# Mutating a minibinder against a Candida auris cell wall protein

The target is a cell wall protein from Candida auris.

Target sequence: MKFPILTLLAGAAVAAETLNLQVVSDNEDLNGKGIQALHEGAGFAYFNVIDQLGQEFTYDADKKLLYQKEGSYLANVGDMFDFLAIGGAVTPGQVIFNEKGELDIGKQVYACKNVNDPYHYFDSSYGLLLHAPNESCVKVALKNVGASSHDKSATGAIYSD

Starting binder sequence: MFDFPPFPGLSREEFEREFLSALRALAYYIRDKRERGEKPDREAIERVLAFLIEMYQQYLRNQ

Structure prediction before any mutation:
């Protein structure tokens, strides 16, 4: 029984990767920062901008799904009510990374304040939206900067090809 | 059919807070779309409502 399970896990591990997202912006106060999910209600969280790299994601390039998995639970990244969101109540987005390594979910990402998120986190911090509802909004991109440095050394395959 | 995670056992206060928070997000979204003359994303609304219905049904079973 272990052998079939190991084979399936090995296949799944090859198809998915762990990554962090870093903010890219002409706005120097935002550029280089990370993002973190903040709970906003049943089955969903929105993202704020934080000073350091935040949570890691799993990306399945074949399915174009960006998510966090804990056990059998999948929390997919998607567009919920014009917010970049994560959770079970969120319709999974189709996510690709362009040639610059930047997230493309079909809409421009903005960092905004004063956007009436349910818990009001974004009255005093930047939240990530998929439209620009007010003058605080700043265009940003979210760059795949890979996993921690441990994952680089853990790739194991040091090919000199 | 949606694949939702198992819901935790919630107190009445936790359930009400979480349920109402999601309804507020929906209400603000609809108001914003109306004010801007834009069509709301019906599929997003339906998924949120399906999630809330399943959460409520599980809450009742756990009483």

All structures here are modeled, and every verdict on binding is a prediction drawn from them rather than a measurement.

## p.Asp32Ser + p.Ala44Gln + p.Ile45Val

In the starting binder, Asp32 on helix 1 lies near the target's like-charged Asp82. On helix 2, Ala44 and Ile45 graze target Phe81, and Ala44 also grazes Thr91.

The mutant is a better predicted binder and becomes the incumbent, the design on which further mutations are made. Gln44 hydrogen-bonds to target Asp79 and to the backbone of Asp79 and Phe81, while Ser32 brushes His131. Relief of charge repulsion and a longer reach at position 44 may both help, but their effects cannot be separated.

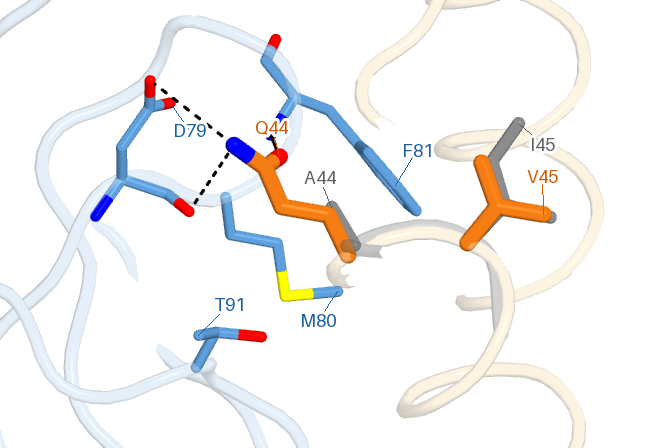
Mutations p.Ala44Gln + p.Ile45Val, with old side chains gray, new ones orange, and target Asp79, Met80, Phe81 and Thr91 blue. Dashes in these pictures mark polar contacts in a single prediction; the text counts only contacts that most of the models share.

## p.Gln44Lys

Lysine replaces binder Gln44, which hydrogen-bonds to target Asp79 and Phe81.

Predicted binding is essentially unchanged, and the incumbent keeps glutamine. Lys44 rests against target Asp79 and Thr91 without those bonds, suggesting that they are dispensable when another long polar side chain fills the space.

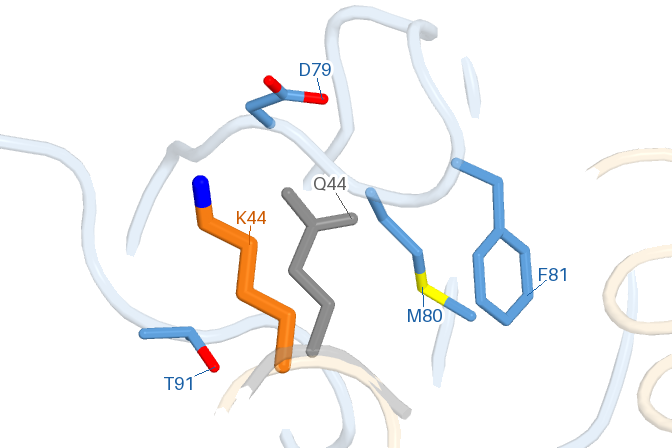
Mutation p.Gln44Lys beside target Asp79, Met80, Phe81 and Thr91.

## p.Glu18Arg

Binder Glu18, on helix 1, hydrogen-bonds to target His39, Tyr119 and the Ala42 backbone, and lies against Gly41. Arginine reverses its charge.

The result is a poorer predicted binder. Arg18 holds on to target Ala42 alone, probably because its guanidinium group cannot accept hydrogen bonds as a carboxylate does.

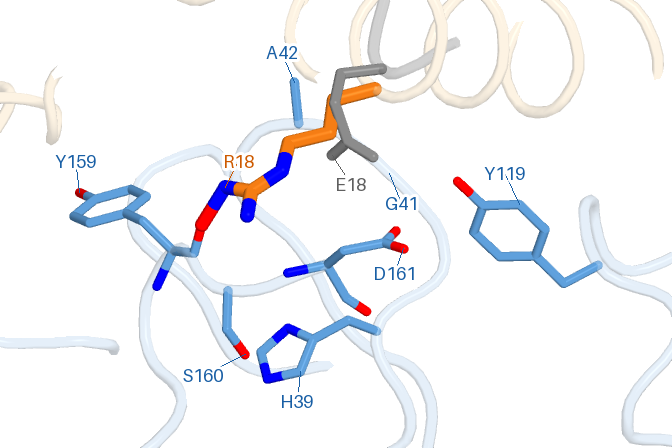
Mutation p.Glu18Arg with target residues including His39, Gly41, Ala42 and Tyr119.

## p.Ala25Arg + p.Tyr28His + p.Lys33Arg

Along binder helix 1, Ala25 nestles against target Phe44 and Phe81, Tyr28 meets Asn116, and Lys33 forms a salt bridge with Asp82.

This combination is a far poorer predicted binder. Arg33 keeps the bridge and His28 hydrogen-bonds to target Asn116, but Arg25 exchanges Phe44 for Pro118, and binder Arg17 loses its hold on target Tyr119. A bulky charged group in alanine's snug aromatic site is a plausible culprit, though it is not tested alone.

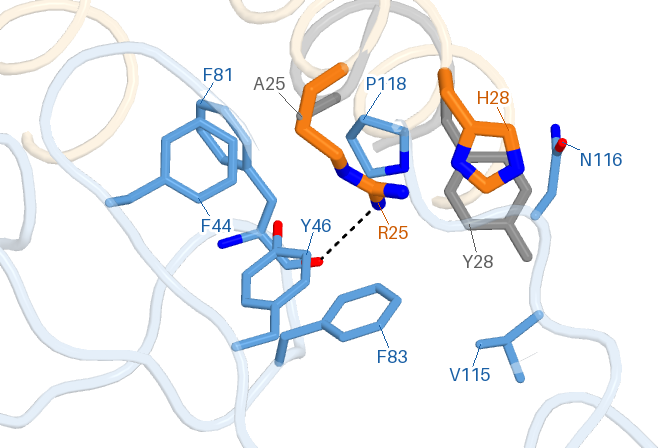
Mutations p.Ala25Arg + p.Tyr28His near target Phe44, Phe81, Asn116 and Pro118.

## p.Pro5Val + p.Tyr29Ala + p.Glu43Arg

Pro5, in the binder's opening loop, lies against target Tyr73 and Gly88. Binder Tyr29 covers target Phe81 and Asp82, while binder Glu43 just reaches Thr91.

A much poorer predicted binder results. Val5 only skims target Tyr73, Ala29 retains Phe81 alone, and Arg43 stays peripheral. Binder Ala25 also parts from target Phe81. Losing proline's rigidity and tyrosine's broad surface may loosen the fit.

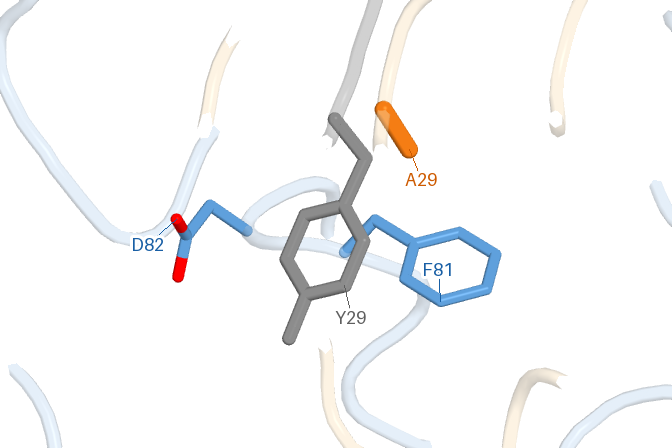
Mutation p.Tyr29Ala opposite target Phe81 and Asp82.

## p.Ala22Tyr

Binder Ala22, on helix 1, makes only glancing contact with target Phe44. Tyrosine adds a large ring.

The mutant is a far poorer predicted binder. Tyr22 hydrogen-bonds to the target's Ala42 backbone and contacts Phe44, Met80 and Ala89, yet binder Arg17 and Gln44 lose bonds to target Tyr119 and Asp79, respectively. The rigid ring may act as a wedge, gaining local contacts at the expense of the wider fit.

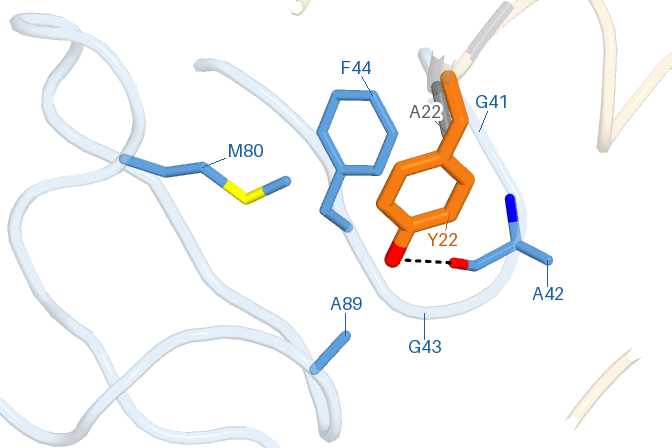
Mutation p.Ala22Tyr among target Ala42, Phe44, Met80 and Ala89.

## p.Pro5Tyr + p.Ala25Ser + p.Met55Leu

Binder Pro5 contacts target Tyr73 and Gly88, and Ala25 meets the target's Phe44 and Phe81. Met55, on binder helix 2, leans on target Ala42.

Together the mutations make a poorer predicted binder. Tyr5 and Leu55 scarcely reach target Tyr73 and Ala42, respectively, and Ser25 loses Phe44. Thinner nonpolar packing is the likely cost.

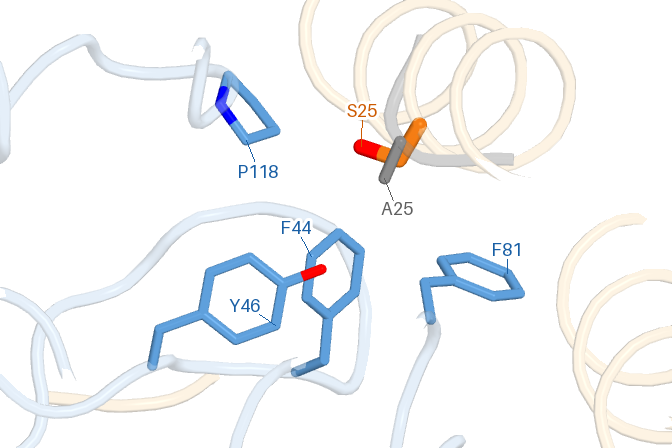
Mutation p.Ala25Ser facing target Phe44, Tyr46, Phe81 and Pro118.

## p.Ala22Gln

Glutamine replaces binder Ala22, which lightly touches target Phe44.

This mutant is a comparable predicted binder, so alanine stays. Gln22 contacts target Phe44 and hydrogen-bonds to the Ala42 backbone. Its flexibility may let it fit more easily than tyrosine, although the added contacts bring no clear benefit.

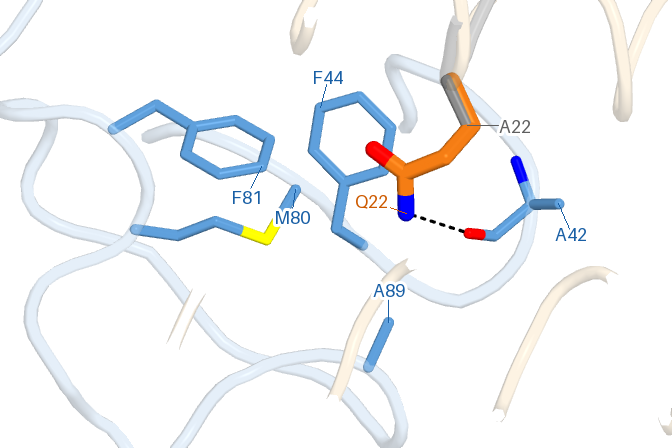
Mutation p.Ala22Gln near target Ala42, Phe44, Met80, Phe81 and Ala89.

## p.Glu18Tyr + p.Leu26Phe + p.Tyr29Trp

Larger aromatic residues replace binder Glu18, the partner of target His39 and Tyr119, and binder Leu26 and Tyr29, which both rest on target Phe81.

The mutant is a much poorer predicted binder. It cannot be placed reliably on the target, so its contacts are unknown. Excess bulk and loss of the carboxylate are possible causes.

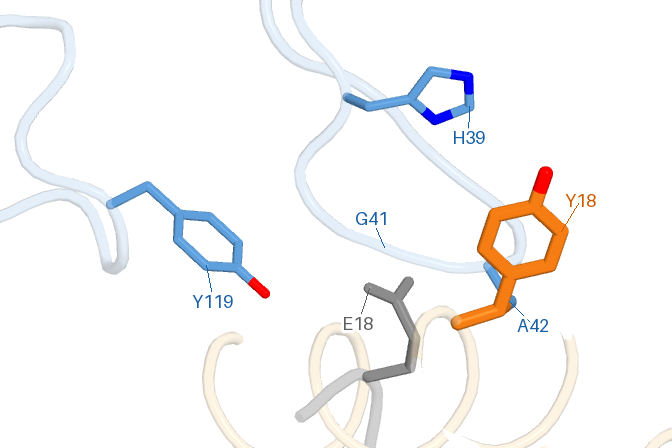
Mutation p.Glu18Tyr with target His39, Gly41, Ala42 and Tyr119.

## p.Pro5Leu + p.Arg36Lys + p.Phe51Asp

Binder Pro5 touches target Tyr73 and Gly88, while Arg36 pairs with target Asp82 and hydrogen-bonds to His131. Phe51, on binder helix 2, covers target Ala42, Gly43, Gly88 and Ala89.

These changes yield a far poorer predicted binder, and its position on the target shifts. Leu5 has no stable partner, Lys36 grazes target His131, and Asp51 hardly reaches Ala89. A glycine and alanine patch offers little to compensate a charge, so Asp51 probably contributes to the loss.

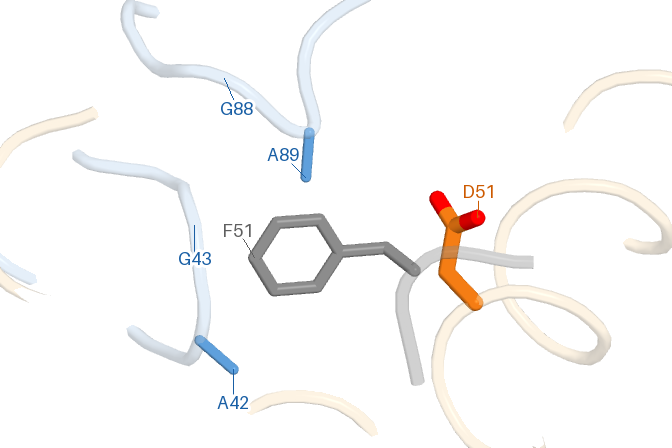
Mutation p.Phe51Asp over target Ala42, Gly43, Gly88 and Ala89.

## p.Glu18His

Histidine takes the place of binder Glu18, which bonds to target His39, Ala42 and Tyr119.

The mutant is a poorer predicted binder. His18 preserves the packing and a hydrogen bond to target Tyr119, but loses the bond to His39 and the side-chain bond to the Ala42 backbone. Imidazole seems to be only a partial substitute for the carboxylate.

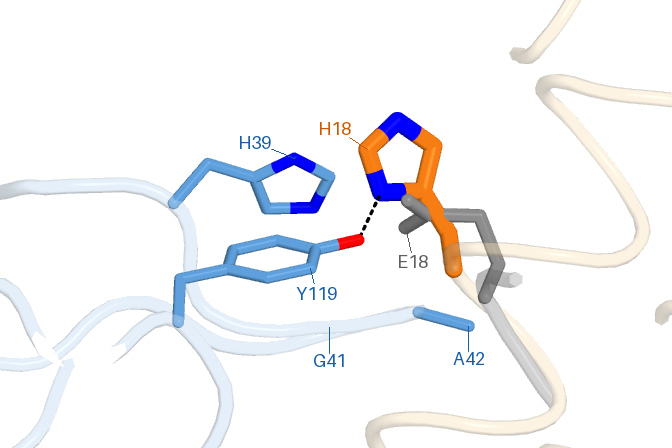
Mutation p.Glu18His beside target His39, Gly41, Ala42 and Tyr119.

## p.Glu18Trp + p.Tyr28Ile + p.Leu52Phe

In the incumbent, Glu18 bonds to target His39, Ala42 and Tyr119, Tyr28 lies on target Asn116, and Leu52 skims target Ala42.

Here the outcome is a far poorer predicted binder. Ile28 retains its partner, and Phe52 makes only faint contacts. Trp18 bonds to the target's Gly41 backbone but not to His39 or Tyr119, and binder Arg17 also loses Tyr119. Disruption of this polar network is a likely contributor.

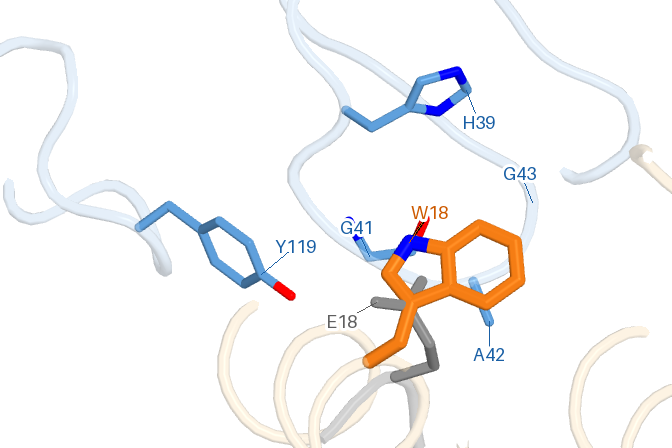
Mutation p.Glu18Trp near target His39, Gly41, Ala42, Gly43 and Tyr119.

## p.Ala25Ser + p.Lys33Ile + p.Arg47Lys

Binder Ala25 contacts target Phe44 and Phe81, and Lys33 pairs with target Asp82. Arg47, on binder helix 2, lies along the target loop from Ala89 to Thr91 and hydrogen-bonds to the backbone of Gly88 and Val90.

This is a poorer predicted binder than the incumbent. Lys47 keeps the packing without the bonds, Ile33 cannot form a salt bridge, and Ser25 loses target Phe44. Any of these losses could matter.

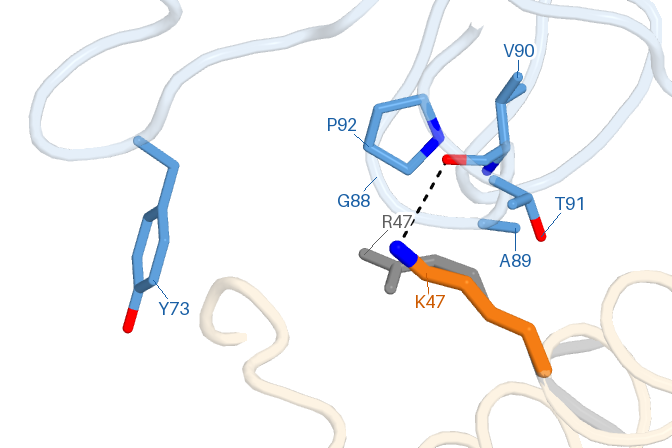
Mutation p.Arg47Lys alongside target Gly88, Ala89, Val90 and Thr91.

## p.Arg17Tyr + p.Glu18Ser + p.Arg36Tyr

Binder Arg17 and Glu18 both hydrogen-bond to target Tyr119, with Glu18 also engaging His39 and Ala42. Binder Arg36 holds target Asp82 and His131.

The mutant proves a poorer predicted binder. Tyr17 bonds to target Tyr119 and Tyr121, but Ser18 loses His39 and Tyr119, and Tyr36 merely brushes target Pro133. The new contacts apparently cannot repay those of the charged side chains.

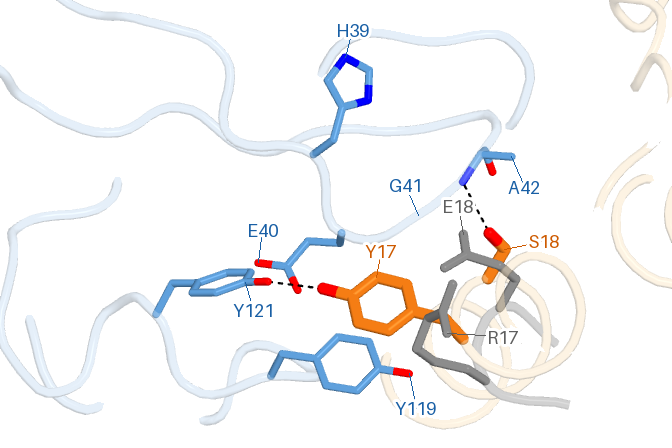
Mutations p.Arg17Tyr + p.Glu18Ser near target His39, Gly41, Ala42, Tyr119 and Tyr121.

## p.Met55Leu

Binder Met55, which rests on target Ala42, now changes to leucine on its own.

Predicted binding stays about level, and methionine is retained. Leu55 only grazes target Ala42, so this contact seems minor. The earlier decline with p.Pro5Tyr + p.Ala25Ser + p.Met55Leu therefore more likely arises from the other two mutations.

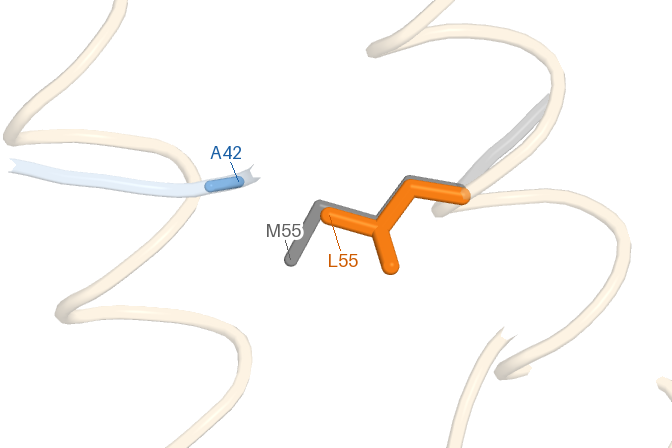
Mutation p.Met55Leu next to target Ala42.

## p.Phe2Tyr

Phe2, in the binder's opening loop, has no persistent contact with the target. Tyrosine adds a hydroxyl to its ring.

The mutant is a better predicted binder and becomes the incumbent. Tyr2 has no lasting target partner either, so the contacts do not explain the gain.

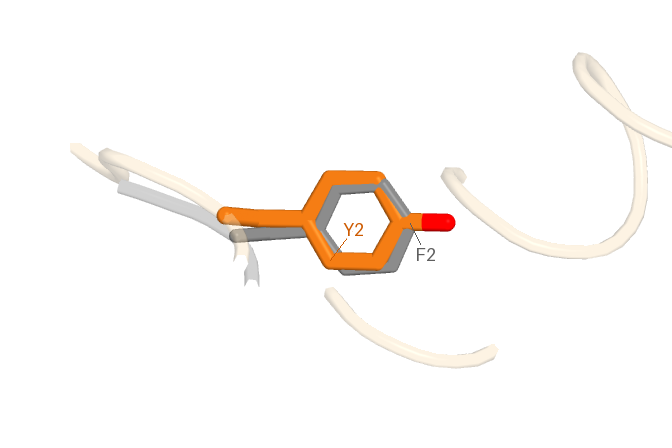
Mutation p.Phe2Tyr, with no target residue close enough to draw.

## p.Tyr28Phe + p.Gln44Asn + p.Arg47Gly

Binder Tyr28 contacts target Asn116, Gln44 bonds to target Asp79 and Phe81, and Arg47 grips the target loop from Gly88 to Thr91.

Against the new incumbent, this is a far poorer predicted binder. Phe28 keeps its partner and Asn44 keeps the bonds to the target backbone, whereas Gly47 makes no stable contact. Removing arginine is the leading suspect, especially as glycine can also destabilize a helix, but it is not tested alone.

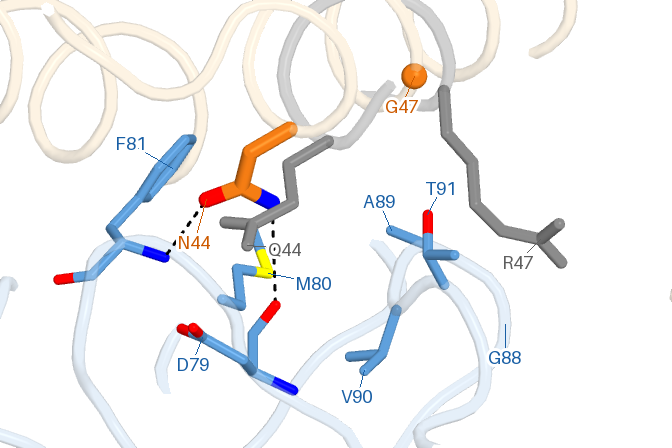
Mutations p.Gln44Asn + p.Arg47Gly with target Asp79 to Phe81 and Gly88 to Thr91.

## p.Asp3Ile

Isoleucine replaces binder Asp3, a loop residue whose backbone hydrogen-bonds to target Tyr73.

A poorer predicted binder results. Ile3 loses that bond and brushes target His39 and Gly43. Binder Phe4 now meets target Glu70 and Ala75, while Pro5 leaves target Gly88, suggesting that the loop rearranges unfavorably.

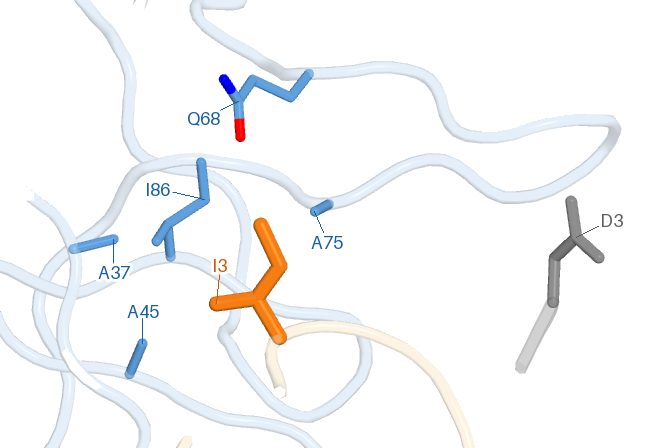
Mutation p.Asp3Ile, with the old binder overlaid on the new pose, near target Ala37, Ala45, Gln68, Ala75 and Ile86.

## The final design: p.Phe2Tyr + p.Asp32Ser + p.Ala44Gln + p.Ile45Val

The best design carries these four mutations. It is a better predicted binder than the start, and its interface is modeled with confidence.

Final sequence: MYDFPPFPGLSREEFEREFLSALRALAYYIRSKRERGEKPDREQVERVLAFLIEMYQQYLRNQ

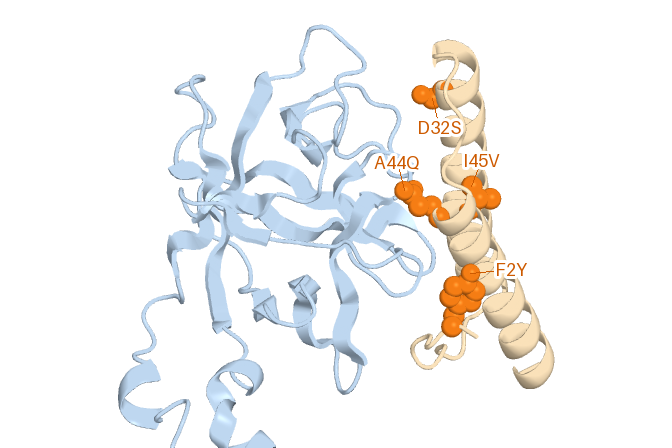
The final complex, with the target pale blue, the binder pale orange, and side chains that differ from the start as orange spheres.

## What this target wants from a binder

The predictions favor glutamate at binder position 18, where it bonds to target His39, Tyr119 and the Ala42 backbone. Every mutant that replaces it fares worse, including those with no other change.

Combined mutations give less direct support for Arg47 along the target's Gly88 to Thr91 loop, Phe51 over its glycine and alanine patch, and a small nonpolar Ala25 against its Phe44 and Phe81, flanked by binder Leu26 and Tyr29. Near target Asp82, the favored pattern is positive charge at binder positions 33 and 36 and a neutral residue at 32. Position 44 accepts glutamine or lysine, 22 alanine or glutamine, and 55 methionine or leucine. The binder's opening loop does best with Tyr2, Asp3 and Pro5.

The predictions argue against a large ring at position 22 and, more tentatively, against bulk or polarity at 25, glycine at 47 and negative charge at 51. They favor preserving the existing fit over simply adding contacts.